Client: My target is an endonuclease from Flavobacteriaceae, possibly just one domain of it: MKTSYTYIISNKYRTTFYTGVTSNLSKRITEHQNGIGSEFTKKYNLKDLVYYEEFTDINQAIAREKQIKNWKKKWKLNLIKEKNPFLTTLQIM

My starting design is an 84-residue minibinder: MKKEFLVALRKDPDQKDKYEIHAVDAEIPDDESEPLLAPELIYEEDAIKKVEKILKKRGLKILSYEKEKAGEYIIFDIVAEEIN

The predicted pose of the binder on its target:
């Protein structure tokens, strides 16, 4: 059974956010850290994993990503703080 | 007309009591958002005055703000309005 993730990465200041979906969170975050990704994530240097959710159904992860990506920055920040109250960079592994 | 801004101060690891300031329009989507100022080091107590100066150049004055500390960050949620 394959795990899917909805995740949020941010700049070092925590003022800009990108929401994505992946089946391999470690690989995807490494790609972001190496500057591989959308023009938006490269332009604003979005490299720090600050939030993720696990799903066993990829359609749920996609639906969640679509929900979150349209939120105001403050709402995304509030969601992040529920599980990551100190806004640290989360480590995978 | 009221507008919201997000300001973050990130504690500098090397300079005592200094923070890097970053600010964005909180209502603009992330993929269209530009920083309000270039990064610079400031003291916490100078942050609102710095932002007030920048917003005034954009025809805005600060009505209120709320401050929250989160780890190495100080976050300001600012409400401003247009000066007509």
């Amino acid at each position: 059974m394959k795990t899917s993730y909805t995740y949020i990465i941010s700049n070092k200041y925590r003022t800009t956010f990108y929401t994505g979906v992946t089946s391999n969170l470690s690989k995807r975050i490494t790609e972001h850290q190496n500057g591989i990704g959308s023009e938006f994530t490269k332009k604003y240097n979005l490299k720090d994993l600050v939030y993720y959710e696990e799903f066993t159904d990829i359609n749920q992860a996609i639906a969640r990503e679509k929900q979150i990506k349209n939120w105001k920055k403050k709402w995304k920040l509030n969601l992040i703080k529920e599980k990551n109250p100190f806004l640290t960079t989360l480590q995978i592994m | 007309m009221k507008k919201e801004f997000l300001v973050a101060l990130r504690k500098d690891p090397d300079q005592k009591d200094k923070y890097e300031i970053h600010a964005v329009d909180a209502e603009i989507p992330d993929d269209e958002s530009e920083p309000l100022l270039a990064p610079e080091l400031i003291y916490e107590e100078d942050a609102i005055k710095k932002v007030e100066k920048i917003l005034k150049k954009r025809g805005l004055k600060i009505l209120s703000y709320e401050k929250e500390k989160a780890g190495e960050y100080i976050i300001f949620d600012i409400v401003a309005e247009e000066i007509n």

How does it sit on the target?

Consultant: Every structure and effect on binding here is a computational prediction, with nothing measured. The binder's strands lay L6, H22, V24 and Y73 against the target's K12 to T15 loop. A binder loop carrying D30, D31, S33 and E34 reaches the target's F40, Y44 and K73. The site is rich in lysines, several of which pair with binder acids.

Client: What would you expect S33Q to do to the strength of binding, if anything?

Consultant: Probably nothing. The binder's loop serine hydrogen-bonds to target K73 and, through its backbone, to target Y44. Glutamine keeps the backbone bond and rests against both residues, but the bond to K73 goes, as does one from binder I28. The gains may offset the losses. The starting design remains the incumbent, the one each new variant is built on.

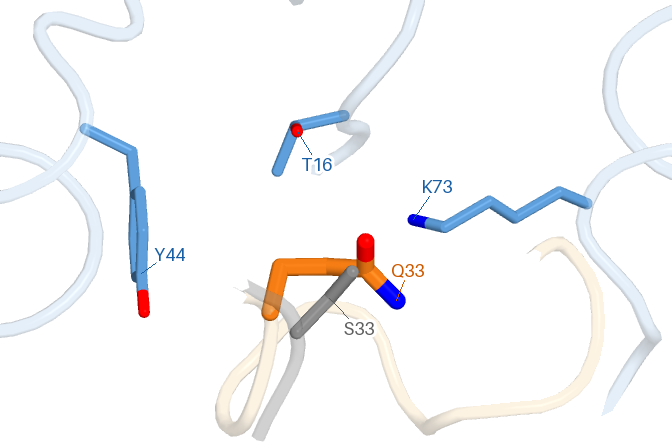
S33Q, with the old side chain gray, the new one orange, and target T16, Y44 and K73 blue. Each close-up shows one of several predicted models, with close polar atoms joined by dashes; the description keeps to bonds found in a majority of the models.

Client: Is the target predicted to be bound less tightly after Y73D?

Consultant: Yes, far less tightly. This tyrosine, on the binder's fourth strand, lies against target K12, Y13, R14 and L87 and hydrogen-bonds to the K12 backbone. With aspartate, the binder cannot be placed reliably. A short acid presumably cannot cover the same surface, even with positive charges nearby.

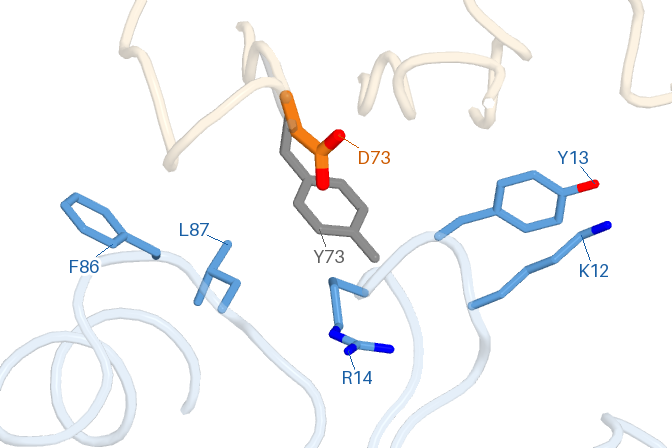
Y73D laid onto the earlier design's pose, with target K12, Y13, R14, F86 and L87.

Client: Does G71P reduce predicted binding?

Consultant: Yes, it reduces it. The glycine sits in a binder loop and just grazes target F86, while the proline variant has no dependable placement. Glycine allows backbone angles that proline forbids, and this loop may need them.

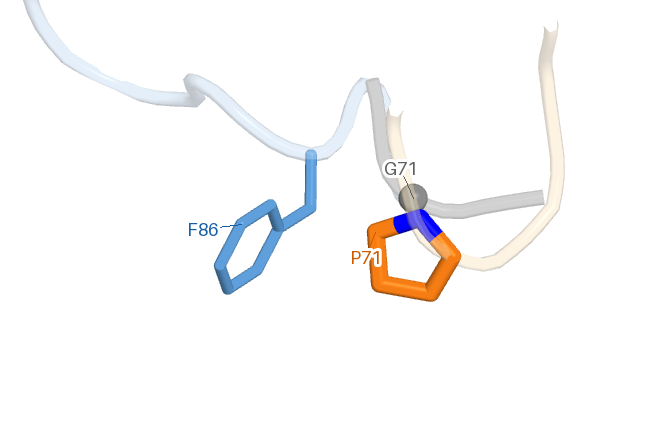
G71P beside target F86.

Client: What would you expect from P35Y?

Consultant: No real change in binding is predicted. The loop proline makes no lasting contact, whereas tyrosine leans on target Y44. That extra contact brings no evident benefit, so the incumbent stays.

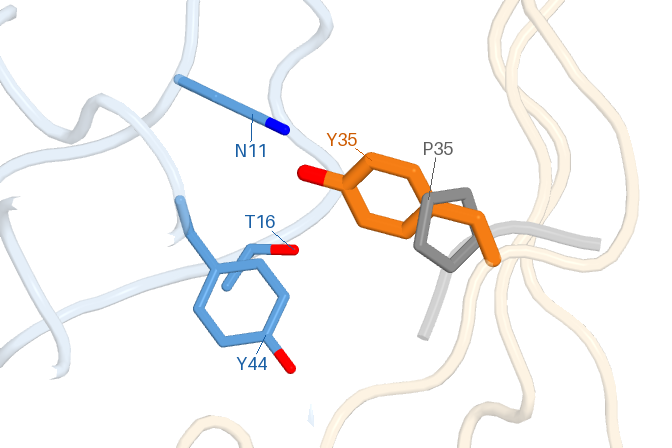
P35Y with target N11, T16 and Y44.

Client: Should I expect a looser hold after H22I?

Consultant: Yes, a much looser one is predicted. Histidine on the second strand fits against target Y13 and T15 and hydrogen-bonds to T15. Isoleucine leaves the binder's position uncertain. It offers neither a flat ring nor a polar side chain, and either loss could matter.

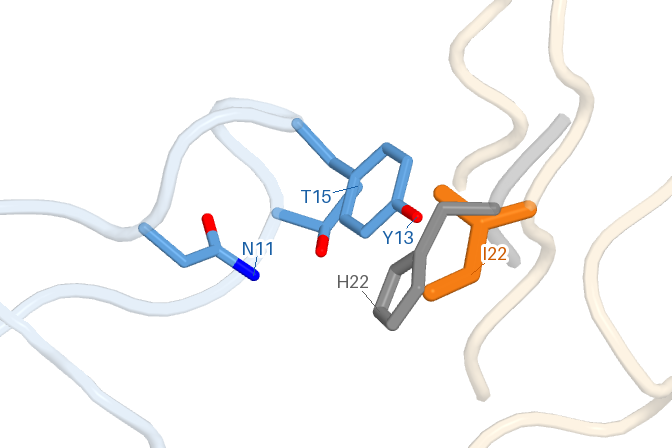
H22I with target N11, Y13 and T15.

Client: Does D30Y reduce modelled binding?

Consultant: Yes, it does. The loop aspartate nestles among target T16, F17, F40 and K73, bonds to the F17 backbone and forms salt bridges with K73 and K76. Tyrosine meets only target F40 and K69. A new salt bridge from binder D77 to target K74 apparently cannot replace that compact polar network.

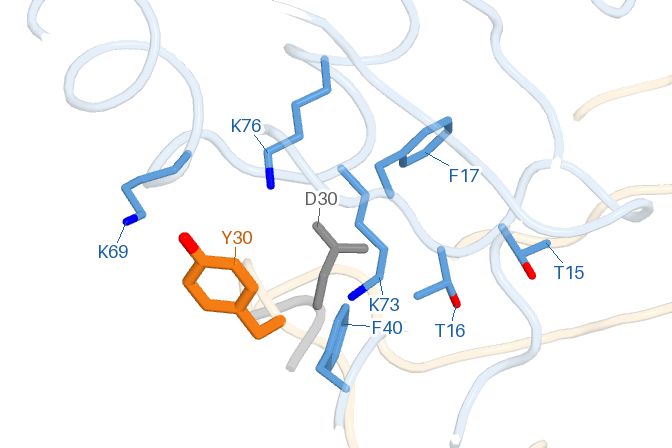
D30Y with target T16, F17, F40, K69, K73 and K76.

Client: How would you expect E34R to affect binding?

Consultant: Probably very little. The loop glutamate pairs with target K43 and both touches and hydrogen-bonds to Y44, while arginine merely brushes Y44. Since even reversing the charge is tolerated, those contacts seem to contribute little. The incumbent keeps glutamate.

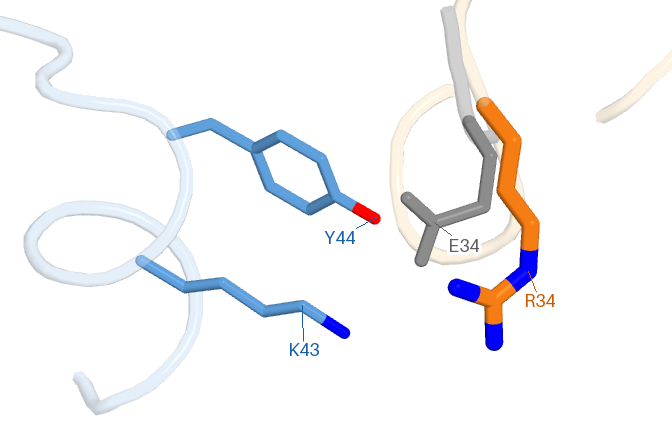
E34R with target K43 and Y44.

Client: Will predicted binding be less tight after D77E?

Consultant: No, about equally tight. Aspartate on the fourth strand already touches target K74, and the longer glutamate adds a salt bridge. Such pairs often gain little when water competes for the charges, which may apply here. The substitution is not kept.

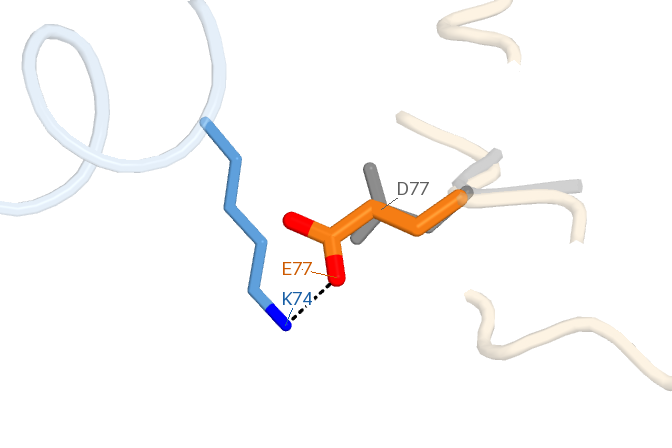
D77E beside target K74.

Client: Does Y73K lower the computed affinity?

Consultant: Yes, sharply. The binder tyrosine's contacts with target K12, Y13, R14 and L87 give way to an uncertain placement. With both an acid and a base faring badly, the likely issue is loss of the ring and its hydrogen bond.

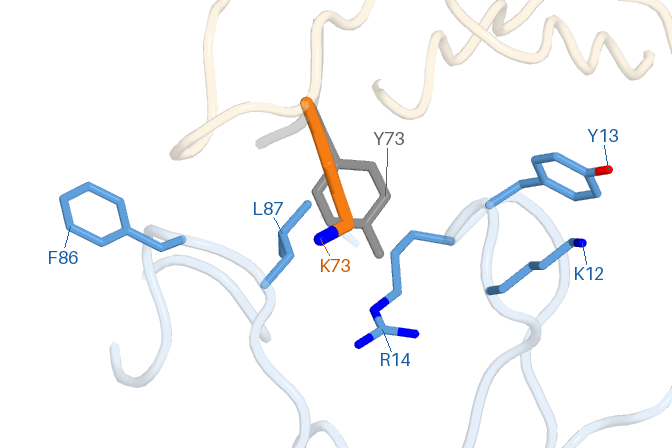
Y73K with target K12, Y13, R14, F86 and L87.

Client: What is I28V expected to do to binding?

Consultant: It is predicted to strengthen it. Both residues hydrogen-bond through their backbone to target K73, and with valine, binder S33 also settles against target T16. The smaller side chain may let the loop seat better, though its own contacts offer no explanation. This variant becomes the incumbent.

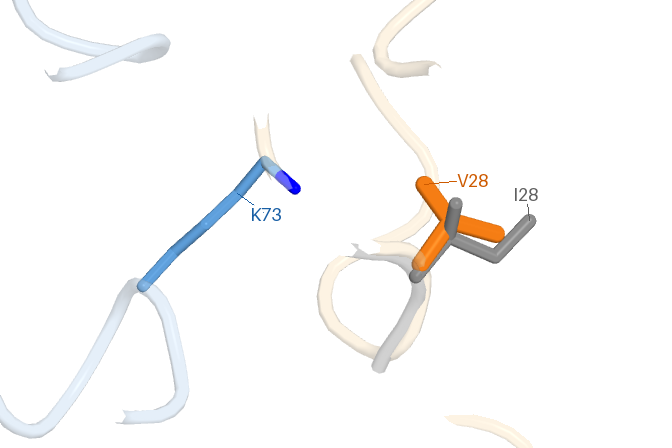
I28V beside target K73.

Client: Would you expect the target to be held less tightly after adding E27D?

Consultant: No, more tightly, by the prediction. The loop glutamate has no consistent partner, and aspartate only skims target K72. Binder D30 even loses its salt bridge to target K73, so the contacts do not explain the gain. The incumbent now carries I28V and E27D.

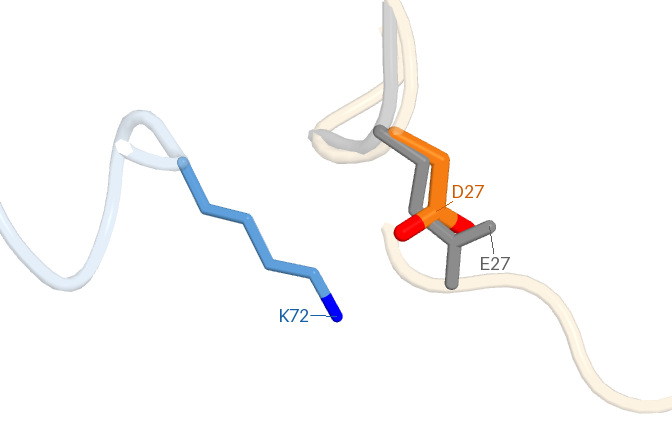
E27D beside target K72.

Client: Does L6N reduce predicted binding?

Consultant: Yes, greatly. Leucine on the first strand presses against target T15 and K73, and with asparagine no convincing arrangement emerges. Threonine's methyl group and lysine's hydrocarbon stem offer a nonpolar surface that probably suits leucine better than an amide.

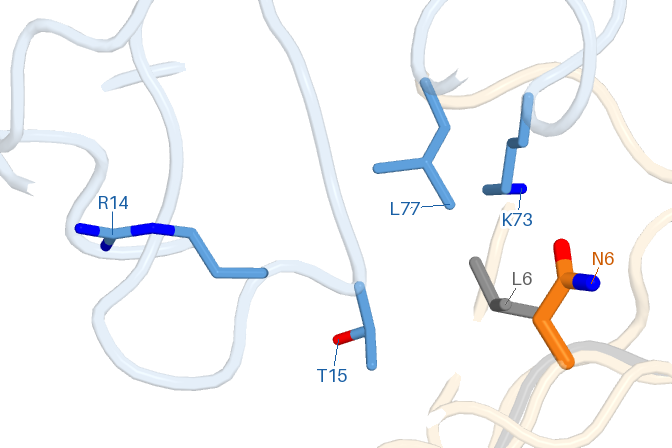
L6N with target R14, T15, K73 and L77.

Client: What effect would you anticipate from H22L?

Consultant: Much weaker binding is predicted. In the incumbent, histidine touches target Y13 and hydrogen-bonds to T15. Leucine contacts both but cannot make that bond. Elsewhere, binder D30 regains its bridge to target K73 and binder P39 meets target Y13, while binder S33 leaves target T16. As with isoleucine, nonpolar contact seems a poor replacement.

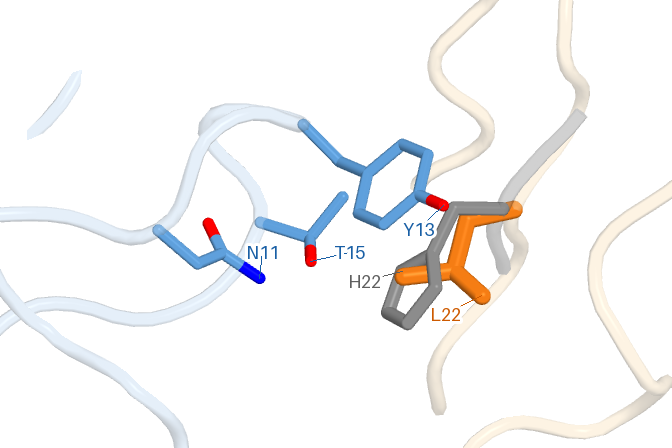
H22L with target N11, Y13 and T15.

Client: On the present incumbent, is binding expected to loosen with D77E?

Consultant: No, it is expected to stay about as tight. This time glutamate hardly reaches target K74, which aspartate lies against, and no salt bridge forms. Neither background favors the longer acid, so aspartate stays.

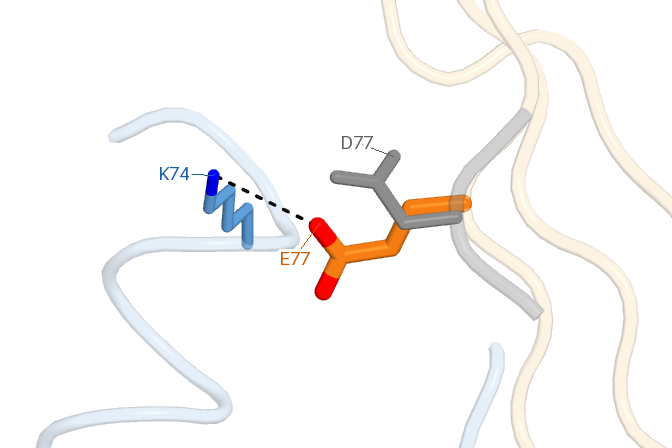
D77E with target K74.

Client: Does H22V reduce modelled binding?

Consultant: Yes, severely. Valine touches target Y13 and T15 without histidine's hydrogen bond. Binder R10, D27 and D30 gain contacts, while L6, V28 and S33 lose some. Isoleucine, leucine and valine all point to a need for the polar ring, though they do not separate its shape from its bonding.

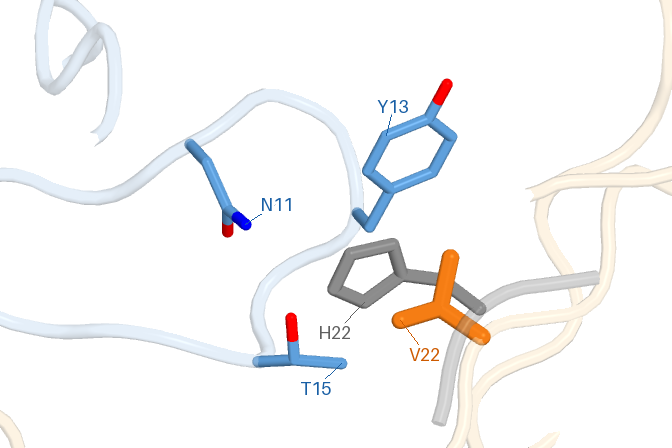
H22V with target N11, Y13 and T15.

Client: What would you expect G71S to do to binding strength?

Consultant: It is predicted to weaken it. Serine makes fuller contact with target F86 than glycine does, and binder A8 meets target Y13, so the contacts do not account for the decline. Together with proline, it suggests that this loop needs glycine's flexibility or small size.

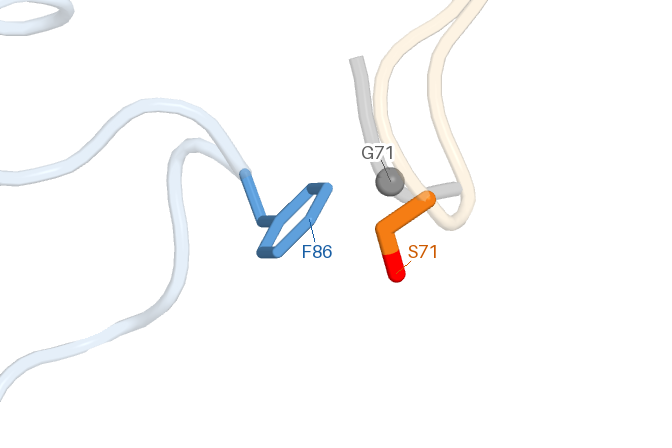
G71S beside target F86.

Client: Will the predicted grip be weaker after L6W?

Consultant: Yes, far weaker. Tryptophan keeps leucine's partners, target T15 and K73, adds K74 and L77, and hydrogen-bonds to the R14 backbone. Other contacts appear too, but binder R10 no longer rests on target K12, binder V28 loses its bond to target K73, and binder S33 leaves target T16. The bulky ring may shift the whole fit.

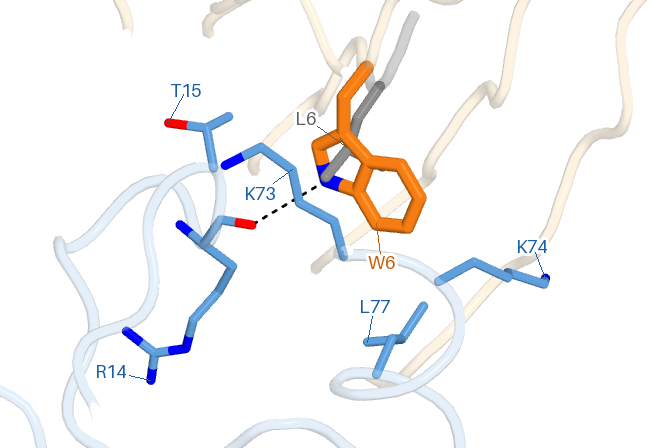
L6W with target R14, T15, K73, K74 and L77.

Client: Does D31E reduce computed binding?

Consultant: No, it increases it. Glutamate keeps aspartate's contact with target F40 and adds a hydrogen bond from its own backbone to target Y44. The charge is unchanged, so the extra length may let the loop lie more favorably. This variant becomes the incumbent.

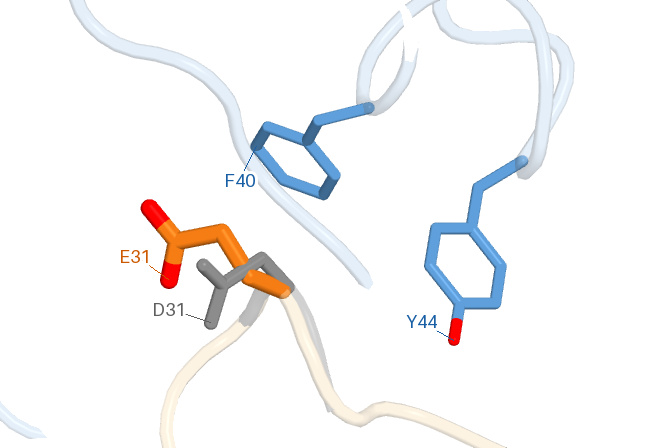
D31E with target F40 and Y44.

Client: Which design comes out best overall?

Consultant: The one carrying E27D, I28V and D31E, which has a confidently modelled interface and is predicted to bind far better than the start: MKKEFLVALRKDPDQKDKYEIHAVDADVPDEESEPLLAPELIYEEDAIKKVEKILKKRGLKILSYEKEKAGEYIIFDIVAEEIN

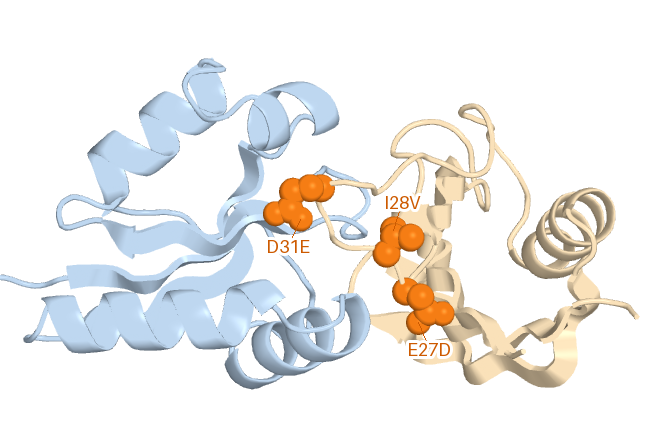
The final complex, with the target pale blue, the binder pale orange and side chains that differ from the start as orange spheres.

Client: So what does this target want from a binder?

Consultant: The predictions favor preserving three strand residues on the binder: a medium-sized nonpolar leucine at 6, a histidine at 22 that can hydrogen-bond to target T15, and a tyrosine at 73 spanning target K12 to R14 and L87. They also favor glycine at binder position 71 and a small acid at 30, facing the target's F17 backbone and K76.

The predicted gains come from conservative changes in the loop around binder D30, with shorter side chains at 27 and 28 and a longer acid at 31. Binder positions 33, 34, 35 and 77 tolerate the substitutions tried without benefiting.

On the binder, the predictions argue against a charge at 73, an aliphatic residue at 22, an amide or bulky ring at 6, tyrosine at 30, and proline or serine at 71. They favor keeping the existing fit over simply adding contacts.